How does a protein grip a surface with so few polar side chains to hold? The target here, a DUF1330 domain-containing protein from Sphingomonadaceae, offers an alanine-rich helical face with a loop and a strand alongside. Apart from a pair of arginines, a binder has mostly nonpolar side chains and bare backbone to work with.

Target sequence: MAAYLVGAIDVHDAAGYARYRAAAMPLIAALGDVELVSGDDNPLLFEGEAPANHLFILKFPSLDRARAFMESEDYGRCIPIRHASAHTRYIMAMRGPDEP

The starting design, an 81-residue minibinder: SKEEKELEELKKKAINALKMLLPFAGDVDPEEAEKMLKAIENAKSVEELKKIFDEIFDYLEEKYPDPEKQEMIKNFKKILQ

The predicted pose of the binder on its target:
Amino acid sequence: MAAYLVGAIDVHDAAGYARYRAAAMPLIAALGDVELVSGDDNPLLFEGEAPANHLFILKFPSLDRARAFMESEDYGRCIPIRHASAHTRYIMAMRGPDEP
Amino acid sequence: SKEEKELEELKKKAINALKMLLPFAGDVDPEEAEKMLKAIENAKSVEELKKIFDEIFDYLEEKYPDPEKQEMIKNFKKILQ
């Protein structure tokens, strides 16, 4: 069952966060079956409080695959770069609806 | 055949990678993105596909000289080599 990794991140060092993207996104692409559903640096707020200034959604083939990636050594090397450039409000995974 | 499987796997990897790269690093017009993806789908050999990669990445590296975009483009290029 598909899982959606949802991130809400307050970027305060645009150049540093770009280095994080440059390190992390190729790792995601190399998985071959993970889709960038959306990434937005200025999401439109219709109601409530904005969760962050940058939101992203990644679709994984399963929750276990999302966990495996987030806990991987390769991604782990990216985490200090993210922490140096941004305040991570959350990165969490949720199951999507079952689809054929 | 072994060669046909290798070609299809490389195409699949390339299409997925470009779909991630183009919205964030390249800011490429949707019509140009479609042309790139279609060229990959239509490649008939690994050699032809690698030539298409060279053309795509030469275009992106020339169009987006910003250092942050250059770094992202080069890291994606390594995935497809």

All structures and binding effects here are computed by a model rather than measured. The binder meets the target with helix 1 (Asn16, Met20, Phe24) and helix 4 (Glu68, Glu71, Met72, Asn75, Phe76, Ile79). Each candidate edits the current lead, the best binder design up to that point.

Q: What does F24L/F76I/I79Q do to the starting design?

A: It comes out behind in the prediction. The binder's Phe24 lies against target Met25 and Leu36, Phe76 covers target Met25, Pro26 and Ala29, and Ile79 touches that same proline. The candidate cannot be placed reliably. Reduced nonpolar coverage may be the cause, but no single edit can be blamed.

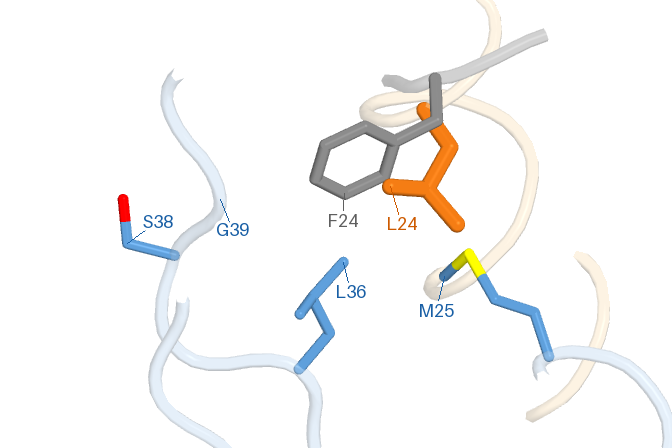
F24L laid onto the earlier design's pose, with the old side chain gray, the new one orange and target residues, including Met25 and Leu36, blue. The close-ups each come from a single predicted structure, whose polar contacts are dashed; the text follows the consensus of the predictions, so the two can differ.

Q: How about N16V/F24Q/N75L?

A: This candidate is predicted to bind more weakly, so the starting design stays. The binder's Asn16 and Asn75 hydrogen-bond to the backbone of target Val34 and Ala22, respectively. Valine and leucine side chains cannot do that, and glutamine puts a polar group where a ring was. Any of these could matter, and no dependable pose emerges to separate them.

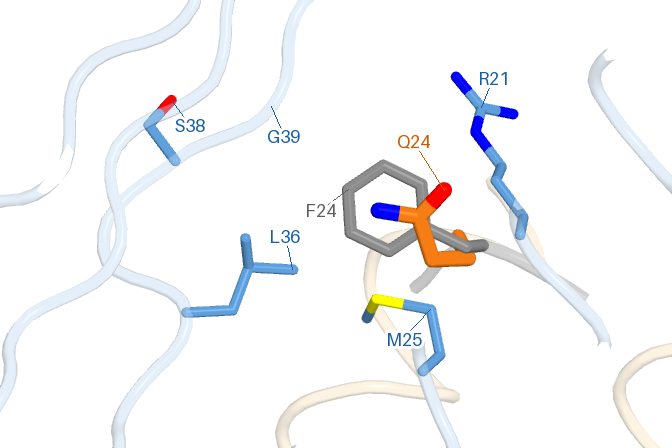
F24Q beside target Arg21, Met25 and Leu36.

Q: What happens with N16S/M72L?

A: It is a predicted gain and becomes the current lead. Binder Ser16 gives up the asparagine's hydrogen bond and only grazes target Ala29, Gly32 and Val34. Binder Leu72 keeps the methionine's contact with target Ala22 but loses target Arg21. These thinner contacts do not explain the gain, and neither edit is tested alone.

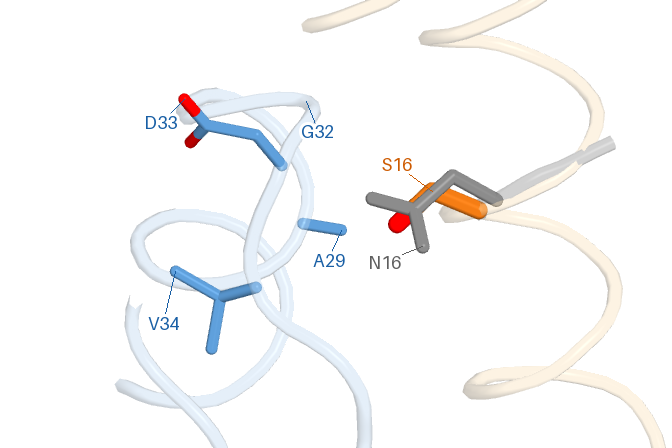
N16S near target Ala29, Gly32 and Val34.

Q: What is the effect of M20E?

A: A large predicted loss. The binder's Met20 rests against target Ile28 and Ala29, whereas the glutamate version has no trustworthy pose. Burying a carboxylate there would strip away its water without supplying a partner, a likely reason for the drop.

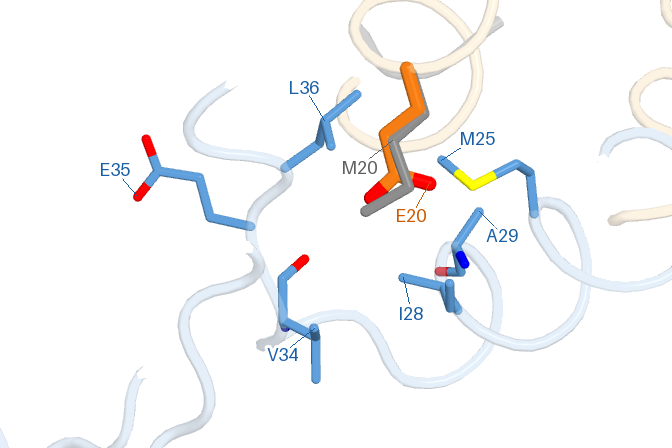
M20E among target Met25, Ile28, Ala29 and Leu36.

Q: How does K12A/K13Q/S45N fare?

A: It comes out ahead in the prediction, and all three edits carry forward. Binder Ala12 settles against target Gly32, which the lysine only brushed. Binder Gln13 keeps its predecessor's contact with target Ala30 and adds a hydrogen bond to that residue's backbone. Position 45, in a binder loop, makes no lasting contact either way.

Elsewhere, binder Ser16 gains target Ala29 while binder Glu68 loses target Ala15. A closer fit along helix 1 plausibly drives the gain, though the credit cannot be divided.

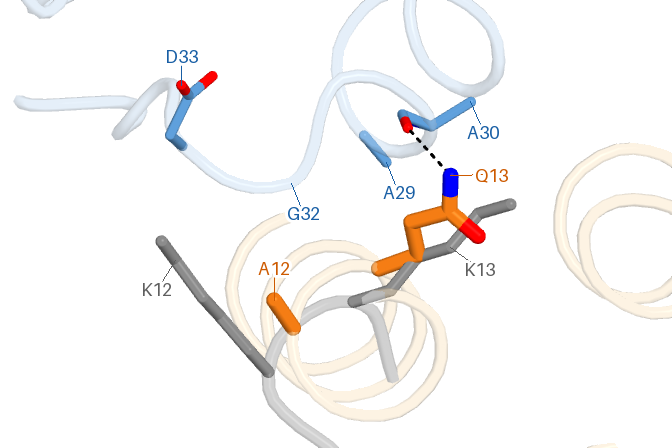
K13Q and K12A beside target Ala29, Ala30, Gly32 and Asp33.

Q: What does A17L bring?

A: The candidate falls far behind in the prediction. Binder Ala17 hardly reaches target Ala29, and leucine makes full contact with it, while binder Met20 picks up target Met25. However, binder Gln13 loses both its hydrogen bond and its contact with target Ala30. The extra bulk may prop this part of helix 1 away from the target.

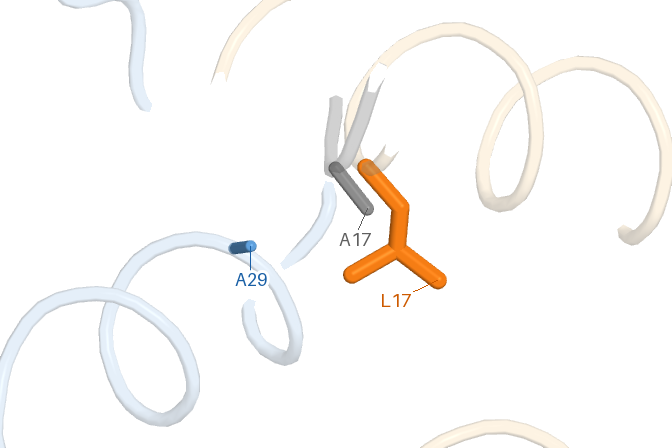
A17L facing target Ala29.

Q: And E68L, on helix 4?

A: It is predicted to bind more weakly. Binder Glu68 touches target Ala18, and leucine reaches target Ala15 as well. Over on helix 1, though, Gln13 and Ser16 lose their close fit against target Ala30 and Ala29, respectively. An added contact at one end of the interface seems to be paid for at the other.

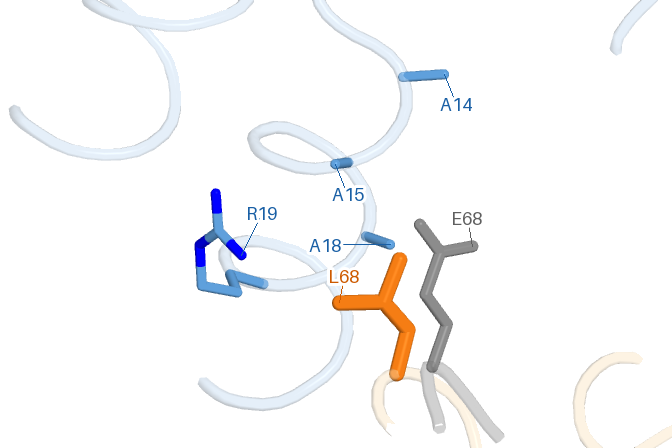
E68L near target Ala14, Ala15, Ala18 and Arg19.

Q: What follows from F76M?

A: A large predicted gain, making this the current lead. Binder Met76 meets the same target residues as the phenylalanine: Met25, Pro26 and Ala29. The differences lie elsewhere, as binder Met20 gains target Met25, binder Glu68 regains target Ala15, and binder Ile79 lets go of target Ala30. A flexible chain may mould to this patch better than a rigid ring, allowing both helices to settle.

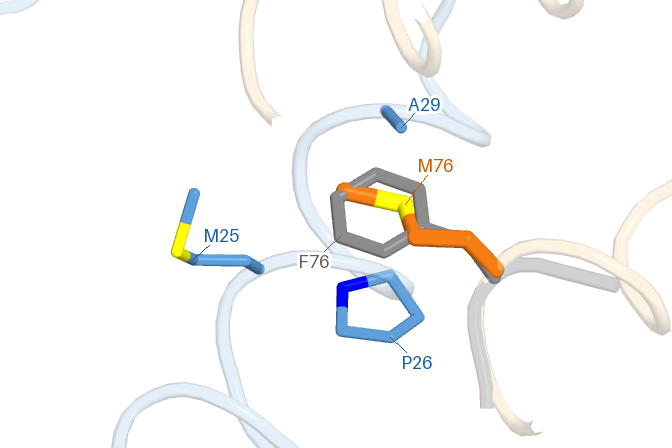
F76M against target Met25, Pro26 and Ala29.

Q: What does the charge reversal D66K do?

A: The prediction is about level, and the current lead stays. Neither aspartate nor lysine at this binder loop position holds a contact with the target, which probably explains the indifference. Binder Glu68 slips off target Ala15 at no evident cost.

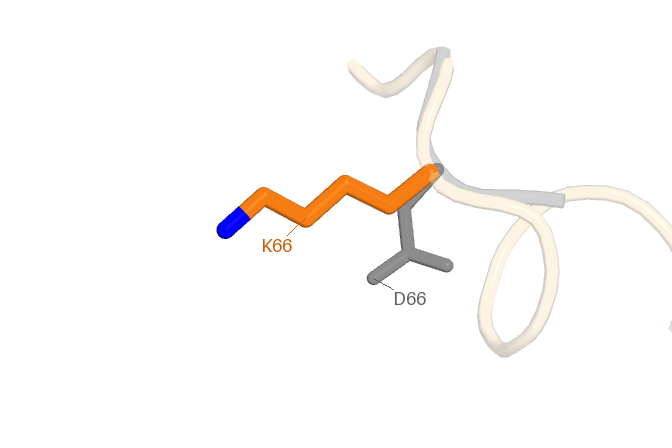
D66K, with no target residue close enough to be drawn.

Q: Where does A12S/F24W/M76A land?

A: Far behind in the prediction. Binder Trp24 adds target Leu36 to the phenylalanine's contacts with target Arg21 and Met25, and the binder's Ala17 and Met20 also gain contacts. But binder Ala76 keeps only target Pro26, binder Ser12 leaves target Gly32, and the binder's Gln13 and Ser16 come away from target Ala30 and Ala29. The new contacts apparently cannot replace the old, though the edits' separate effects are unknown.

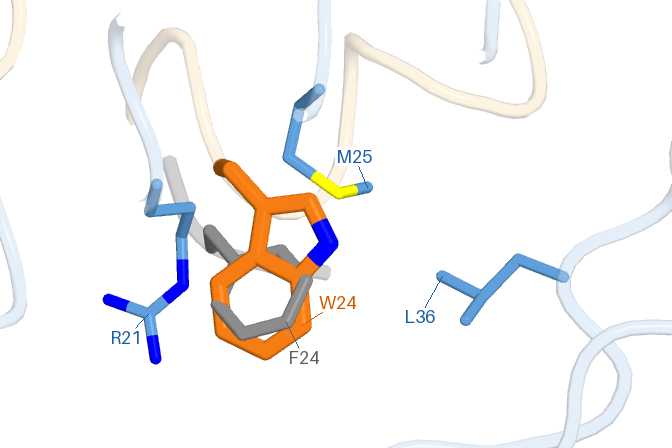
F24W beside target Arg21, Met25 and Leu36.

Q: How does M20L/I52V compare?

A: Predicted binding is essentially unchanged, and neither edit is kept. Like methionine, binder Leu20 meets target Met25, Ile28 and Ala29, and it adds target Leu36. Binder position 52 has no stable contact before or after, and binder Glu68 loses target Ala15. Leucine looks like a fair nonpolar substitute at position 20.

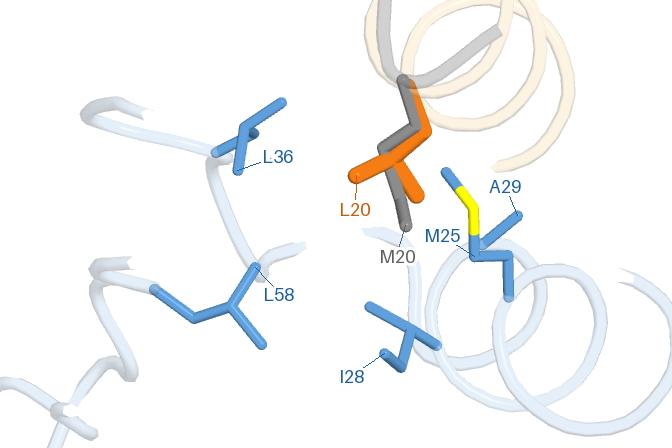
M20L among target Met25, Ile28, Ala29 and Leu36.

Q: What comes of L72D?

A: The candidate is predicted to bind much more weakly. In the current lead, binder Leu72 now spans target Ala22, Met25 and Pro26. With aspartate, the model finds no convincing placement, probably because a short, charged side chain suits that nonpolar patch poorly.

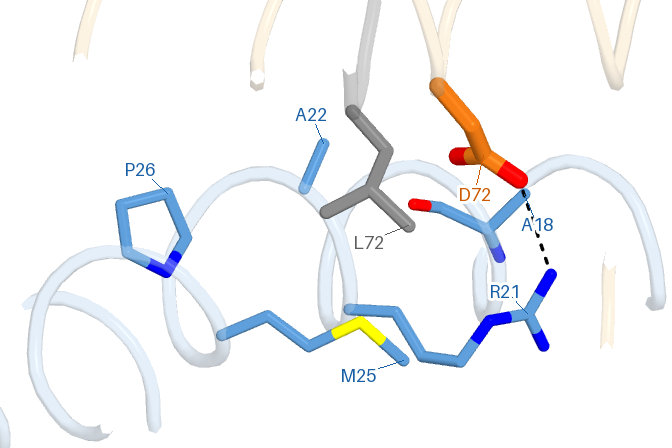
L72D near target Ala22, Met25 and Pro26.

Q: What about M20L/K63L?

A: It roughly ties in the prediction, so the current lead stands. Binder Leu20 again keeps methionine's contacts and adds target Leu36, while position 63 on binder helix 3 has no persistent contact as lysine or leucine. Reaching the target's strand brings no apparent benefit here.

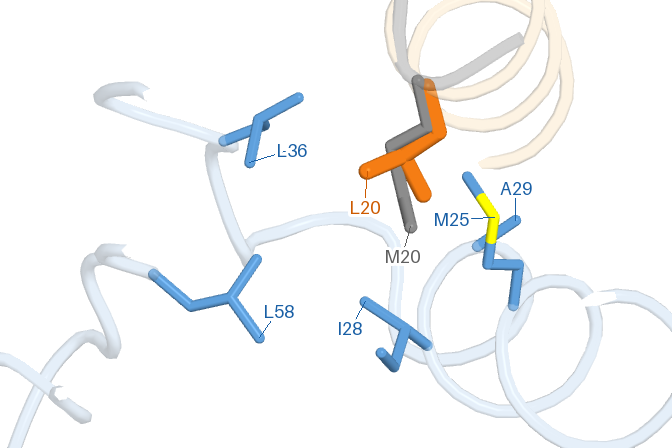
M20L with target Met25, Ile28, Ala29, Leu36 and Leu58.

Q: How does the prediction respond to Q13A/M20K?

A: With a large predicted loss. Alanine removes the amide that binder Gln13 uses to bond to the backbone of target Ala30, and lysine brings a charge to where binder Met20 meets target Met25, Ile28 and Ala29. No reliable pose results. This echoes M20E and suggests that either charge is unwelcome, although Q13A may contribute too.

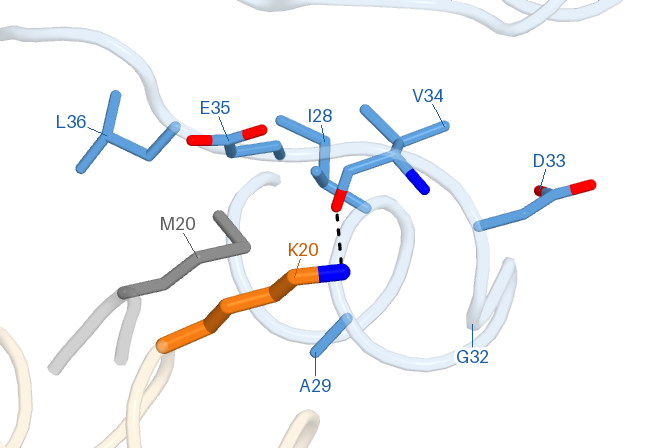
M20K near target Ile28, Ala29, Val34 and Leu36.

Q: What does A12V do?

A: It comes out behind in the prediction. Binder Val12 touches target Gly32 just as alanine does, but binder Ile79 loses target Ala29. Glycine allows a very close approach, so a branched neighbour may nudge the binder out of position.

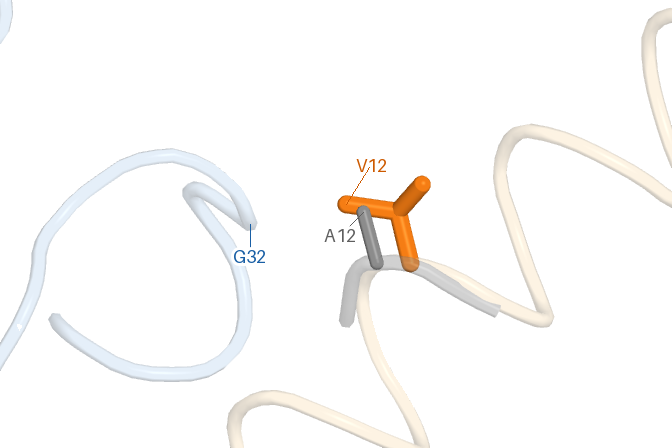
A12V facing target Gly32.

Q: How does K5I/M20L/E32L turn out?

A: There is no clear predicted gain or loss, and the edits are dropped. Binder positions 5 and 32 form no sustained target contact with either side chain. Binder Leu20 once more adds target Leu36 to methionine's contacts, supporting the inference that the two residues are about interchangeable here.

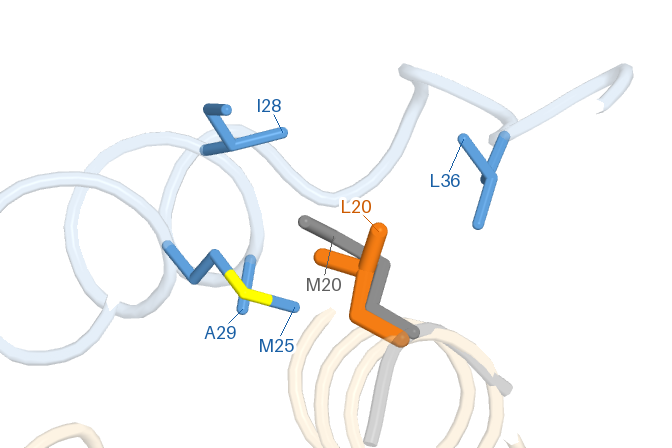
M20L beside target Met25, Ile28, Ala29 and Leu36.

Q: What is the result of F24Q/M76V?

A: It is predicted to bind far more weakly. Binder Phe24 leans on target Arg21 and Met25, and binder Met76 covers target Met25, Pro26 and Ala29. The candidate's own pose is too uncertain to read. A polar glutamine and a short valine may together leave the target's methionine poorly covered.

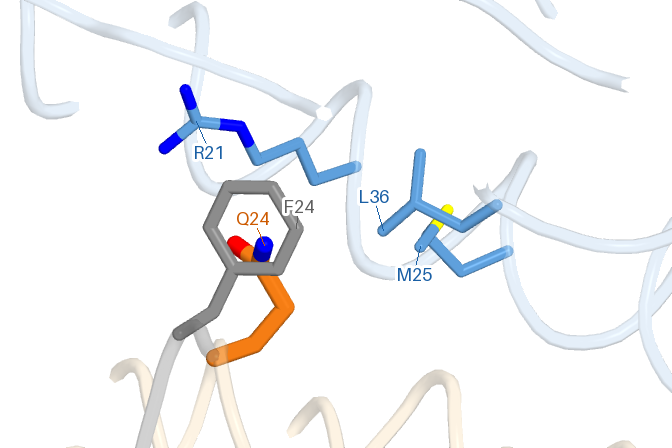
F24Q near target Arg21, Met25 and Leu36.

Q: And L72A?

A: This edit puts the candidate far behind in the prediction, with no credible pose. A methyl group is unlikely to span target Ala22, Met25 and Pro26 as binder Leu72 does. Since alanine adds no charge, the result suggests that this position needs bulk as well as nonpolar character.

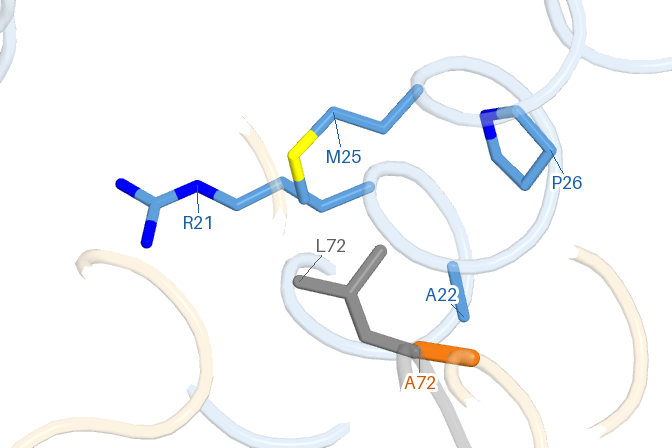
L72A beside target Arg21, Ala22, Met25 and Pro26.

Q: What happens with S16R/L72F?

A: The pair gives a large predicted loss. In the current lead, binder Ser16 nestles against target Ala29 and now hydrogen-bonds to the backbone of target Val34, while binder Leu72 covers target Ala22, Met25 and Pro26. The candidate cannot be positioned with confidence. Both replacements are larger, so crowding at either site is plausible.

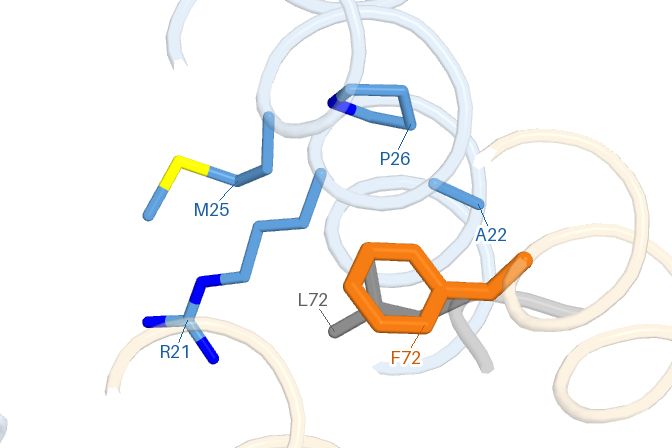
L72F near target Arg21, Ala22, Met25 and Pro26.

The best design overall is the lead established by F76M, carrying K12A/K13Q/N16S/S45N/M72L/F76M. It is predicted to bind much more tightly than the start, through a confidently modelled interface.

Final sequence: SKEEKELEELKAQAISALKMLLPFAGDVDPEEAEKMLKAIENAKNVEELKKIFDEIFDYLEEKYPDPEKQELIKNMKKILQ

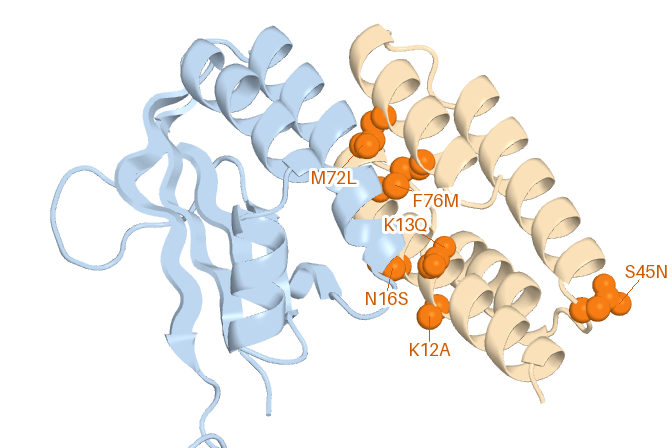
The whole final complex, with the target pale blue, the binder pale orange and side chains that differ from the start as orange spheres.

Against this target, the predictions favor a nonpolar core of moderately sized side chains over target Ala22, Met25, Pro26, Ile28 and Ala29. On the binder, that means methionine or leucine at position 20, leucine at 72 and methionine at 76, where the advantage over phenylalanine is large. Binder Phe24 and Ile79 flank this core, though their replacements appear only alongside other edits.

Around the core, the favored design has a small Ala12 against target Gly32 and neutral polar side chains that bond to backbone: binder Gln13, Ser16 and Asn75 reach target Ala30, Val34 and Ala22, respectively. The binder's Glu68 and Glu71 line the edge, against target alanines.

The predictions argue against charge at binder positions 20 and 72, against shrinking 72 or probably 76, against extra bulk at 12 and 17, and against leucine at 68. They favor keeping both helices closely seated over adding a contact that disturbs the fit elsewhere.